# Reshaping a helical minibinder against a DUF86 protein

The binder covers a mostly helical surface of a DUF86 domain-containing protein from Enterobacterales, where nonpolar side chains lie among acidic and basic ones. All structures and binding effects here come from computation, not measurement.

Target sequence: MSKTEVKVLVDNILSSARKCEIYMEGLEQIDFNCDVKTQDSVLMNLIVIGEQATKVMAYHPDFVEANKQIPWAQIRGLRNRVAHGYFDVDLGTIWNTVKDDLPSLITMLENPNYPQLDQEQPEPK

Starting binder, 87 residues: SIEEILEEIIEIFEEIMEVLEPMMEAVEEMMDDLYEEIESLSSDDDEREEIEEEAEELLQILLYLFSMYRQTKNKKKSVERQLKALQ

Computed backbone of the complex, before any changes:
């Protein structure tokens, strides 16, 4: 394959999403609001998540078609919204994204539908 | 006075952030243009792979600029706290 395999891109999204959960593990929102290092680490990983989703959409439209339940456009928008919203970053919104949105994203991407492009099935005629 | 110096430092940080903002926006736009180009290409590996490498380079530039922006903003906030403590 001449382009990055979709499994690698999905694994990168999962890795970054799980890092965000680990970084915030055991924190209250007030702790997060005062922890600039954790904030920056989470923001950088959210940009990476959005970028990897953008690559999935650009490189593997068949995978996107097979996985319409995943909100690809919303995930893609994370890159621009985090980087674009840096003047106006609402720490509460970032907190809620990690707490409310990433767990369901992780669940959906742990067992996605892979199109069978390389497998030949025995076919009755 | 120390207060005046801190105020000038804050203004310098604001000026740096104002320079970084349009640079990040330009990089984002360039990346989006490259992804549109990739979506329109056939699976001809030579052209596609080069554009994918360029988009990856732009991502690294965006992450660097974002890191610089965040560091500047956090330093500005630190100086603002020092200024408030003197008042």
């Amino acid at each position: 394959m001449s382009k990055t395999e979709v499994k690698v891109l999905v694994d990168n999204i999962l890795s970054s999403a799980r890092k965000c959960e680990i970084y915030m593990e055991g924190l209250e929102q007030i702790d997060f609001n005062c922890d600039v290092k954790t904030q920056d680490s989470v923001l950088m990983n959210l940009i990476v998540i959005g970028e990897q989703a953008t690559k999935v959409m650009a490189y593997h439209p068949d995978f996107v078609e097979a996985n319409k339940q995943i909100p690809w456009a919303q995930i893609r928008g994370l890159r621009n919204r985090v980087a674009h919203g840096y003047f106006d970053v609402d720490l509460g919104t970032i907190w809620n994204t990690v707490k409310d949105d990433l767990p369901s994203l992780i669940t959906m991407l742990e067992n996605p539908n892979y199109p069978q492009l390389d497998q030949e099935q025995p076919e009755p005629k | 006075s120390i207060e005046e110096i801190l105020e000038e430092i804050i203004e310098i940080f604001e000026e740096i952030m104002e320079v970084l903002e349009p640079m990040m926006e330009a990089v984002e736009e360039m990346m989006d243009d490259l992804y549109e180009e990739i979506e329109s290409l056939s699976s001809d590996d030579d052209e596609r792979e080069e554009i994918e490498e360029e988009a990856e380079e732009l991502l690294q530039i965006l992450l660097y600029l974002f890191s610089m922006y965040r560091q500047t903003k956090n330093k500005k906030k630190s100086v603002e706290r020092q200024l408030k403590a003197l008042q």

Substitutions are always in the binder. Each mutant is compared with the parent, the best design up to that point.

## 1. F66Q

Problem: What does F66Q do in helix 2?

Solution: Predicted affinity falls sharply, and the parent stays. F66 rests against target L43, M44, I47, V82 and A83, whereas the mutant cannot be placed reliably. A polar amide probably suits this greasy patch poorly.

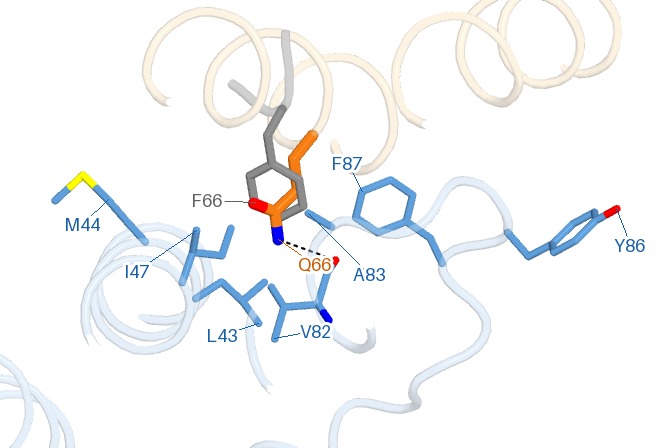
F66Q (old side chain gray, new orange) with target residues in blue, including L43, M44, I47, V82 and A83. Here and below, any dashes link polar atoms that lie close in one sampled model; a bond that most other predictions lack is treated as absent in the text.

## 2. E56I

Problem: How does E56I, also in helix 2, affect binding?

Solution: The predicted effect is strongly negative, so it is dropped. E56 forms a salt bridge with target K55, which isoleucine cannot do. The mutant's pose is uncertain, but the missing charge is a likely cause.

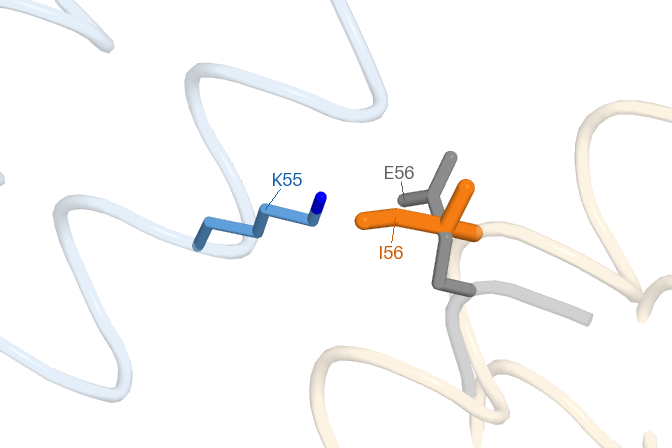
E56I beside target K55.

## 3. M24L/Y35I/F66E

Problem: What follows from M24L/Y35I in helix 1 together with F66E?

Solution: The trio is predicted to weaken binding greatly and is discarded. No dependable complex emerges. M24 has no steady partner, but Y35 hydrogen-bonds to target E51 and lies against T54, K55 and A58. Isoleucine lacks that hydroxyl, and E66 would bring charge to the nonpolar patch; either could be responsible.

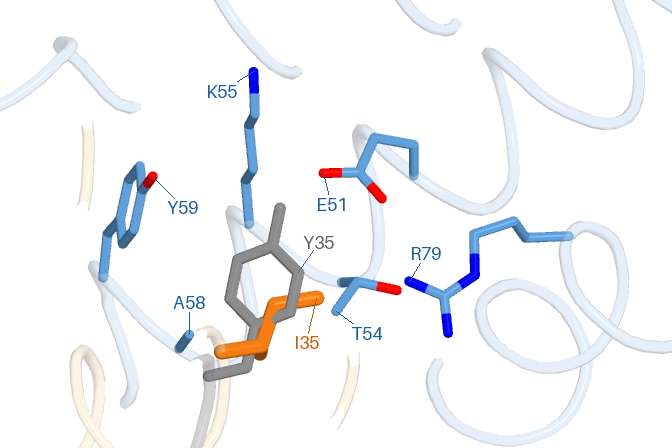
Y35I laid onto the parent's pose, near target E51, T54, K55 and A58.

## 4. E25V

Problem: How does E25V fare in helix 1?

Solution: Predicted affinity is about unchanged, and E25 stays. Valine touches target H84 as glutamate does, suggesting that this contact needs no charge.

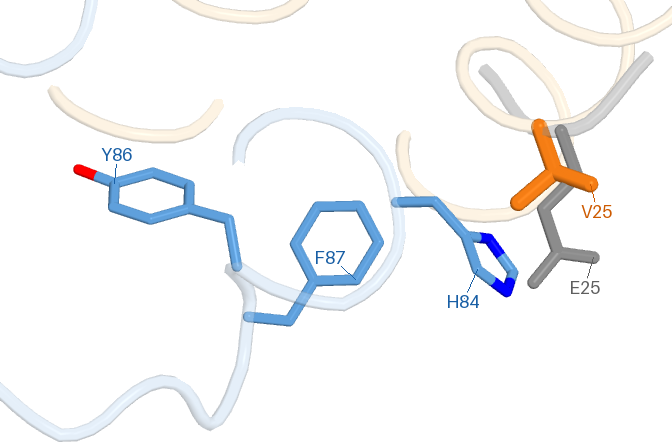
E25V near target H84, Y86 and F87.

## 5. E52V

Problem: What does E52V do in helix 2?

Solution: It is predicted to weaken binding and is set aside. Valine still meets target Y59, but binder E25 and E39 lose touch with target H84 and A58. The short, branched side chain may seat the binder differently; the local contact alone does not explain the result.

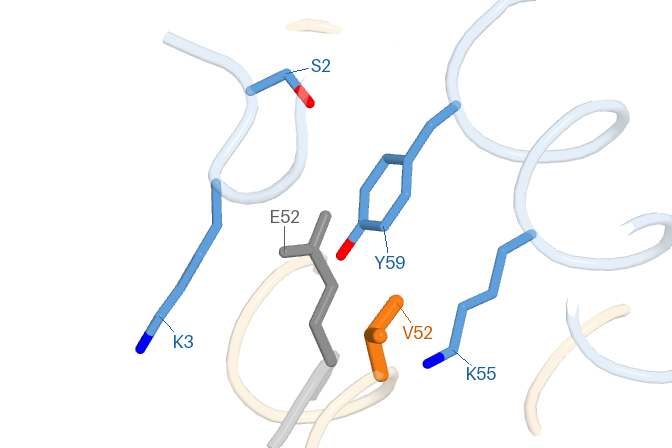
E52V with target K3, K55 and Y59.

## 6. R70K

Problem: What happens with R70K in helix 2?

Solution: Predicted affinity falls, so arginine remains. R70 hydrogen-bonds to target Q39, pairs with D40 and leans on L43; the mutant's placement is unresolved. Lysine keeps the charge but probably cannot serve several partners as the broad guanidinium group does.

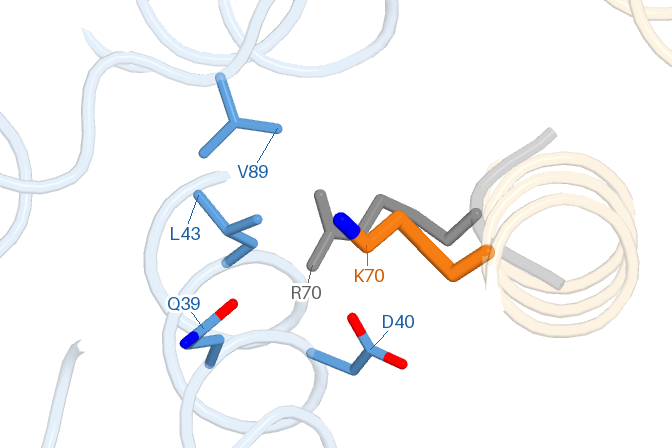
R70K near target Q39, D40 and L43.

## 7. Y35R/E56Y/L63M

Problem: How does Y35R/E56Y/L63M compare with the parent?

Solution: The predicted effect is heavily negative, and none is kept. The substitutions remove the ring beside target E51, the acid paired with target K55 and the leucine against target M44 and I47. With no trustworthy pose, their shares are unclear.

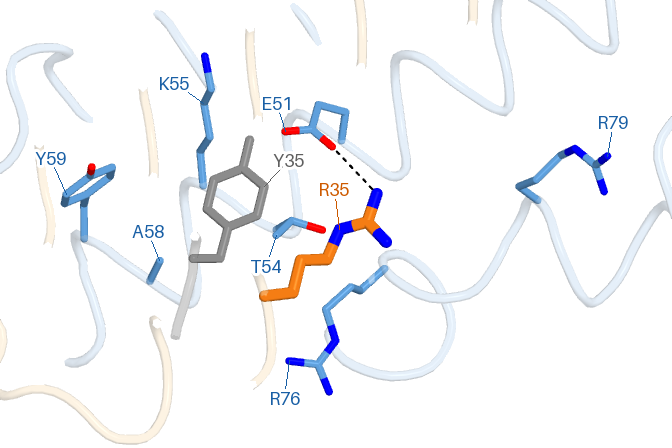
Y35R among target E51, K55, R76 and R79.

## 8. M31L/D45N/E52V

Problem: What comes of M31L/D45N/E52V, spanning two helices and their connecting loop?

Solution: Predicted affinity falls steeply, and the parent stands. M31 lies along target R79, D45 only grazes target S2, and E52 meets target Y59. The mutant's binding mode is uncertain. E52V alone is milder, so the other substitutions probably add to the loss.

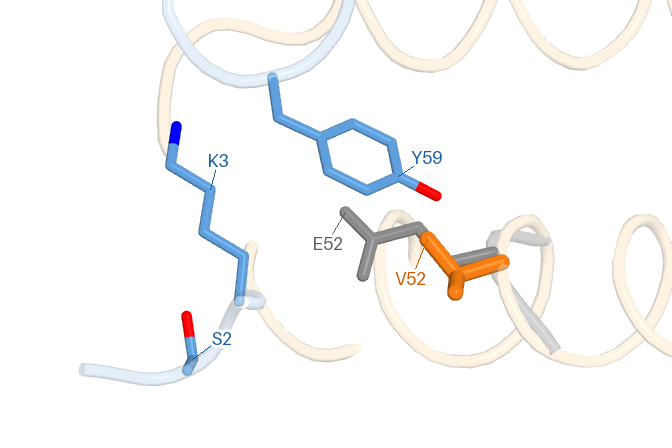
E52V overlaid on the parent's pose, with target S2, K3 and Y59.

## 9. E21Q/E52L/F66L

Problem: What is the effect of E21Q/E52L/F66L?

Solution: Predicted binding holds level, and the parent is retained. The binder shifts: L66 keeps target L43 and M44, trading I47, V82 and A83 for Y86. Q21 moves from target Y86 to F87, and L52 keeps target Y59. Binder E25 and E28 leave target H84, and E39 leaves target A58. In this combination, another nonpolar residue appears acceptable at 66.

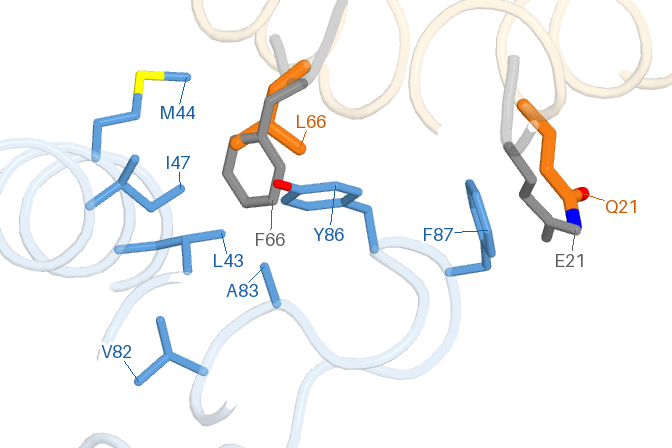
F66L and E21Q with target L43, M44, Y86 and F87.

## 10. E56K/F66Y/K73V

Problem: How does helix 2 respond to E56K/F66Y/K73V?

Solution: The set is predicted to weaken binding severely and is abandoned. No reliable pose results. K56 could repel target K55, and Y66 would add a hydroxyl to the nonpolar patch, while K73 has no steady contact to lose. No single culprit is established.

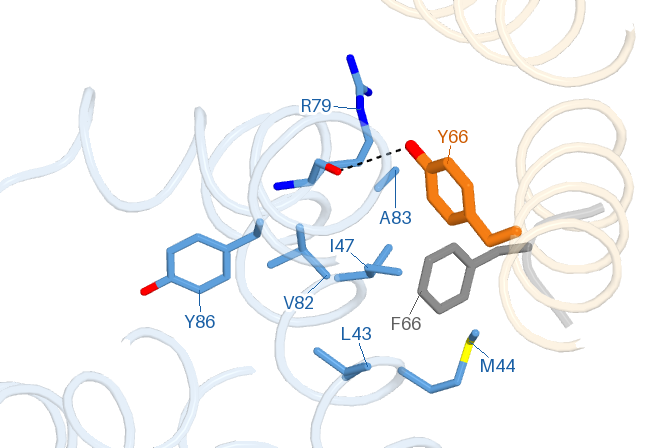
F66Y near target L43, M44, I47, V82 and A83.

## 11. L59F

Problem: What does L59F do in helix 2?

Solution: Predicted affinity rises greatly, and this mutant becomes the parent. Leucine reaches only target E51; phenylalanine also covers I47 and V48, though binder L63 gives up target I47. The larger ring probably buries nonpolar surface that leucine leaves open.

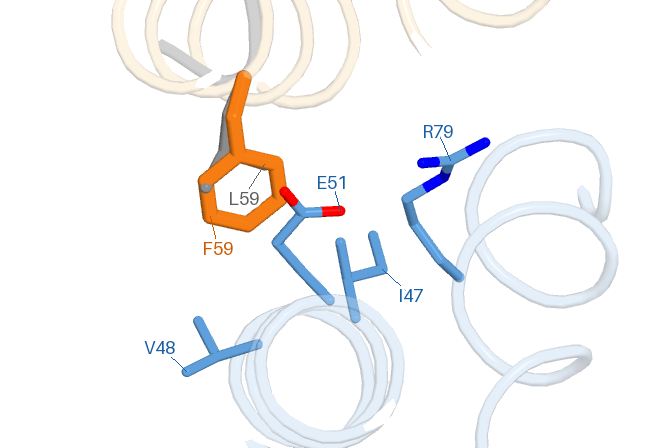
L59F with target I47, V48, E51 and R79.

## 12. E21R

Problem: How does the charge reversal E21R fare?

Solution: The predicted effect is neutral, so E21 stays. In this parent it touches target F87, and arginine does likewise. Charge seems to matter little for that contact.

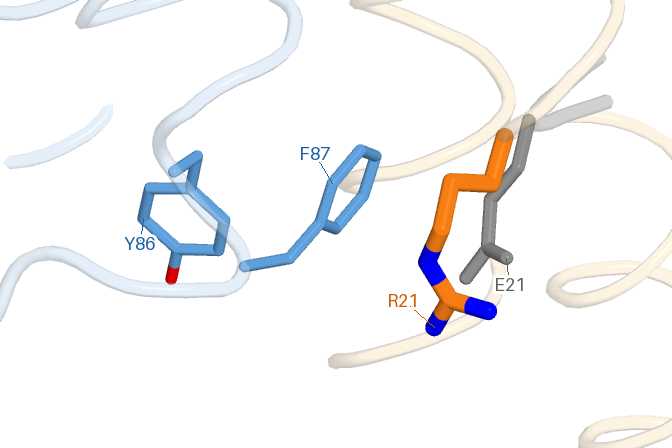
E21R beside target Y86 and F87.

## 13. E21L/I38M/L63Y

Problem: What follows from E21L/I38M/L63Y?

Solution: Predicted affinity hardly moves, and none is adopted. M38 adds target A58 to Y59, and Y63 adds target V48 to M44. However, L21 has no steady partner, and binder M24, E28 and E39 lose their respective links to target Y86, H84 and A58. Gains and losses may cancel.

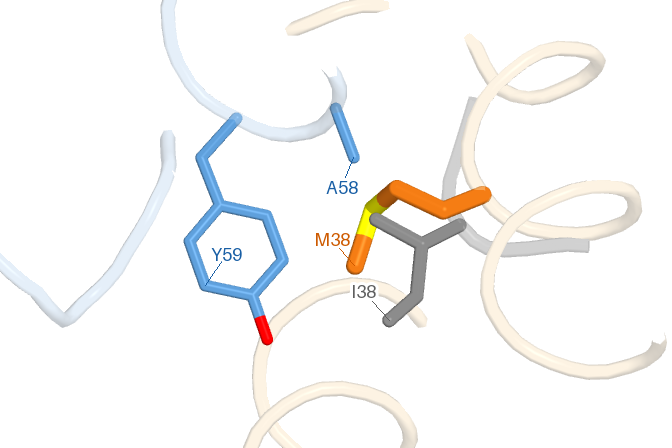
I38M near target A58 and Y59.

## 14. E39M

Problem: What happens with E39M in helix 1?

Solution: Predicted binding is essentially the same, leaving the parent in place. Methionine meets target A58 just as glutamate does, so a greasier side chain seems to add little. Binder M24 leaves target Y86, and binder R48 loses its hydrogen bond to the backbone of target Y59.

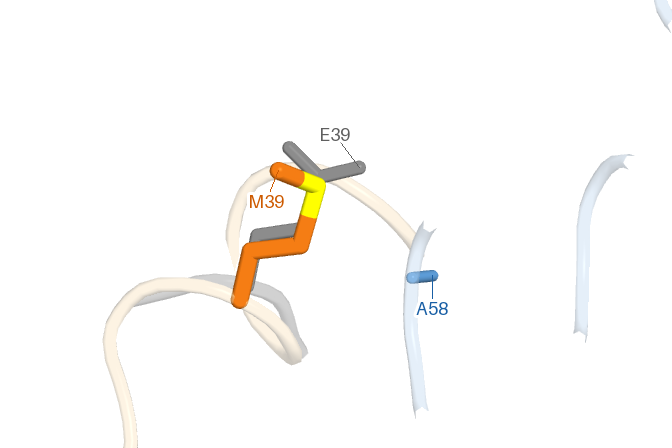
E39M beside target A58.

## 15. R48F/E52R/L63F

Problem: How does R48F/E52R/L63F perform in helix 2?

Solution: The predicted effect is negative, and the mutant is dropped. F48 only brushes target Y59, losing arginine's backbone hydrogen bond, while R52 still touches that tyrosine. F63 extends from target M44 to I47 and V48. Binder L62 and K73 gain contacts, but M24 and Y69 leave target Y86. Broader contact evidently does not ensure a better prediction.

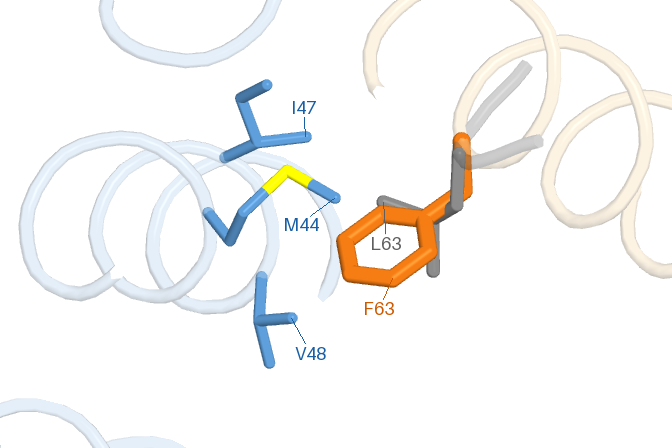
L63F with target M44, I47 and V48.

## 16. E28Q

Problem: What does E28Q do in helix 1?

Solution: Predicted affinity stays level, and E28 remains. Glutamine keeps target N80 and hydrogen-bonds to R79 instead of H84, perhaps an even trade. Binder M24 and Y69 lose target Y86 here too, without evident cost.

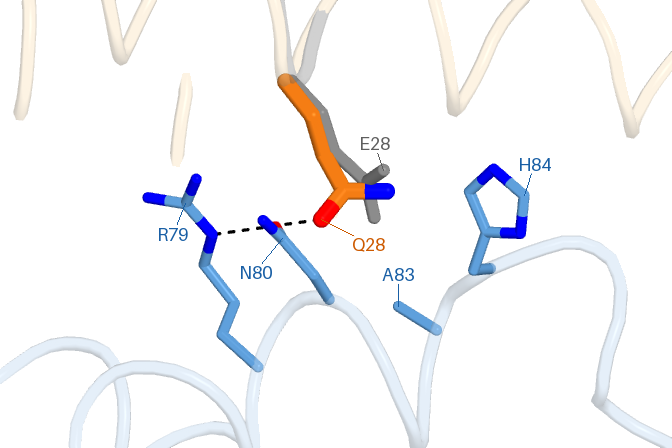
E28Q among target R79, N80 and H84.

## 17. E28A/Y35R/F59Y

Problem: What comes of E28A/Y35R/F59Y?

Solution: It is predicted to weaken binding markedly and goes no further. A28 loses the hydrogen bond to target H84. R35 pairs with target E51 and hydrogen-bonds to target Y59, but sits near the like charges of target K55 and R79. The binder's new Y59 keeps target E51 while losing I47 and V48. Repulsion and lost nonpolar contact may both contribute.

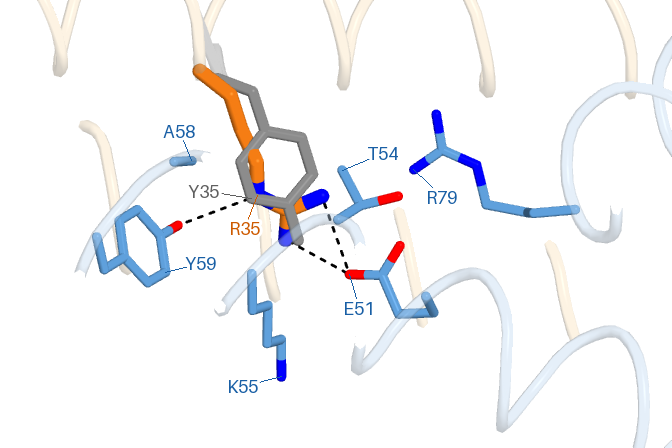
Y35R with target E51, K55, Y59 and R79.

## 18. A26D/E56D/Y69K

Problem: How does A26D/E56D/Y69K compare with the parent?

Solution: The predicted effect is positive, and all three pass into the new parent. D56 pairs with target K3 as well as K55. K69 exchanges tyrosine's contacts with target Y86 for hydrogen bonds to the backbone of A83 and H84. Position 26 remains without a steady partner. Binder R70 gains a salt bridge to target D88, while E21 and M24 move to target H84 and A83. The added polar pairings may explain the gain, but no substitution is isolated.

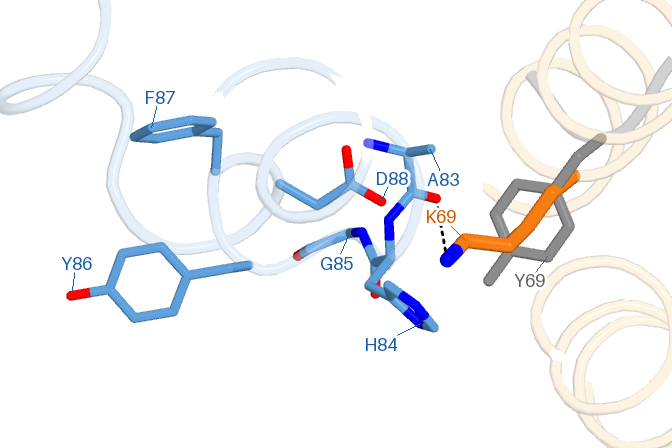
Y69K near target A83, H84, Y86 and D88.

## 19. E18I/E21Q/I38V

Problem: What is the effect of E18I/E21Q/I38V in helix 1?

Solution: Predicted affinity falls, and the parent stays. Position 18 has no regular partner either way, and V38 still touches target Y59. Q21 hydrogen-bonds to both side chain and backbone of target H84, and binder K69 gains the backbone of target G85. Binder D56 loses target K3, which may matter, though the contacts leave the cause unsettled.

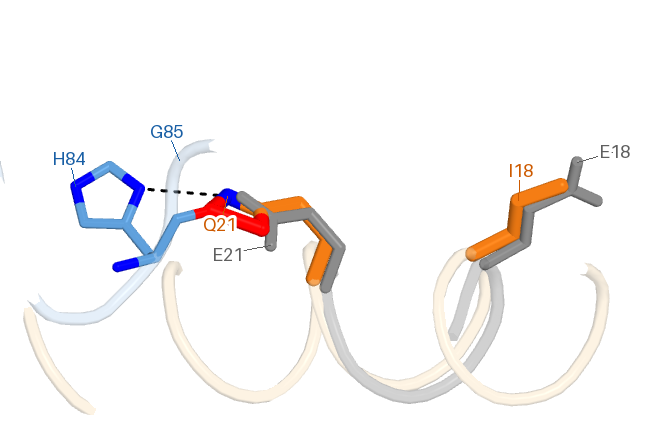
E21Q and E18I with target H84 and G85.

## What this target wants

The best design is mutant 18, carrying A26D/E56D/L59F/Y69K. It is predicted to bind far more strongly than the start, with a confidently modelled interface.

Final binder: SIEEILEEIIEIFEEIMEVLEPMMEDVEEMMDDLYEEIESLSSDDDEREEIEEEADELFQILLYLFSMKRQTKNKKKSVERQLKALQ

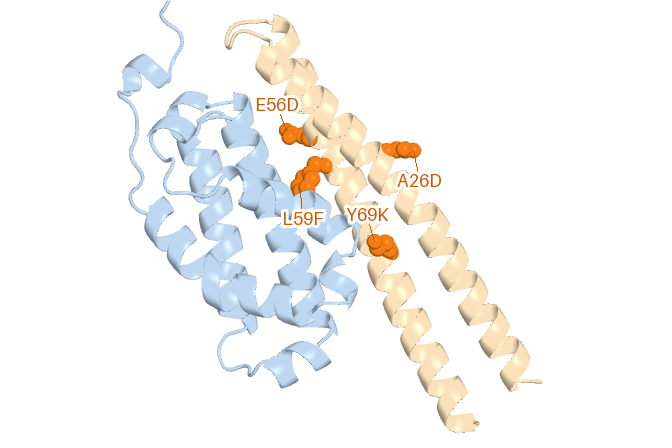
The final complex, with the target pale blue, the binder pale orange and side chains that differ from the start as orange spheres.

The predictions favor a nonpolar core on binder helix 2. Phenylalanine at 59, over target I47 and V48, is the clearest gain. L63 lies against target M44 and I47, and position 66 needs a hydrophobic side chain, with phenylalanine covering target L43, M44, I47, V82 and A83.

Around this core, they favor an acid at 56 facing target K3 and K55, arginine at 70 between target Q39, D40 and D88, and tyrosine at 35 beside target E51. Binder D32 pairs with target R79 but is untested, and K69 is supported only in combination. Binder positions 21, 25, 28 and 39 each tolerate a single substitution without a predicted gain.

The predictions argue against glutamine at 66, isoleucine at 56, lysine at 70 and valine at 52. Less certainly, since the evidence comes from combinations, they disfavor charge at 66, positive charge at 35 or 56, and a hydroxyl on the ring at 59 or 66.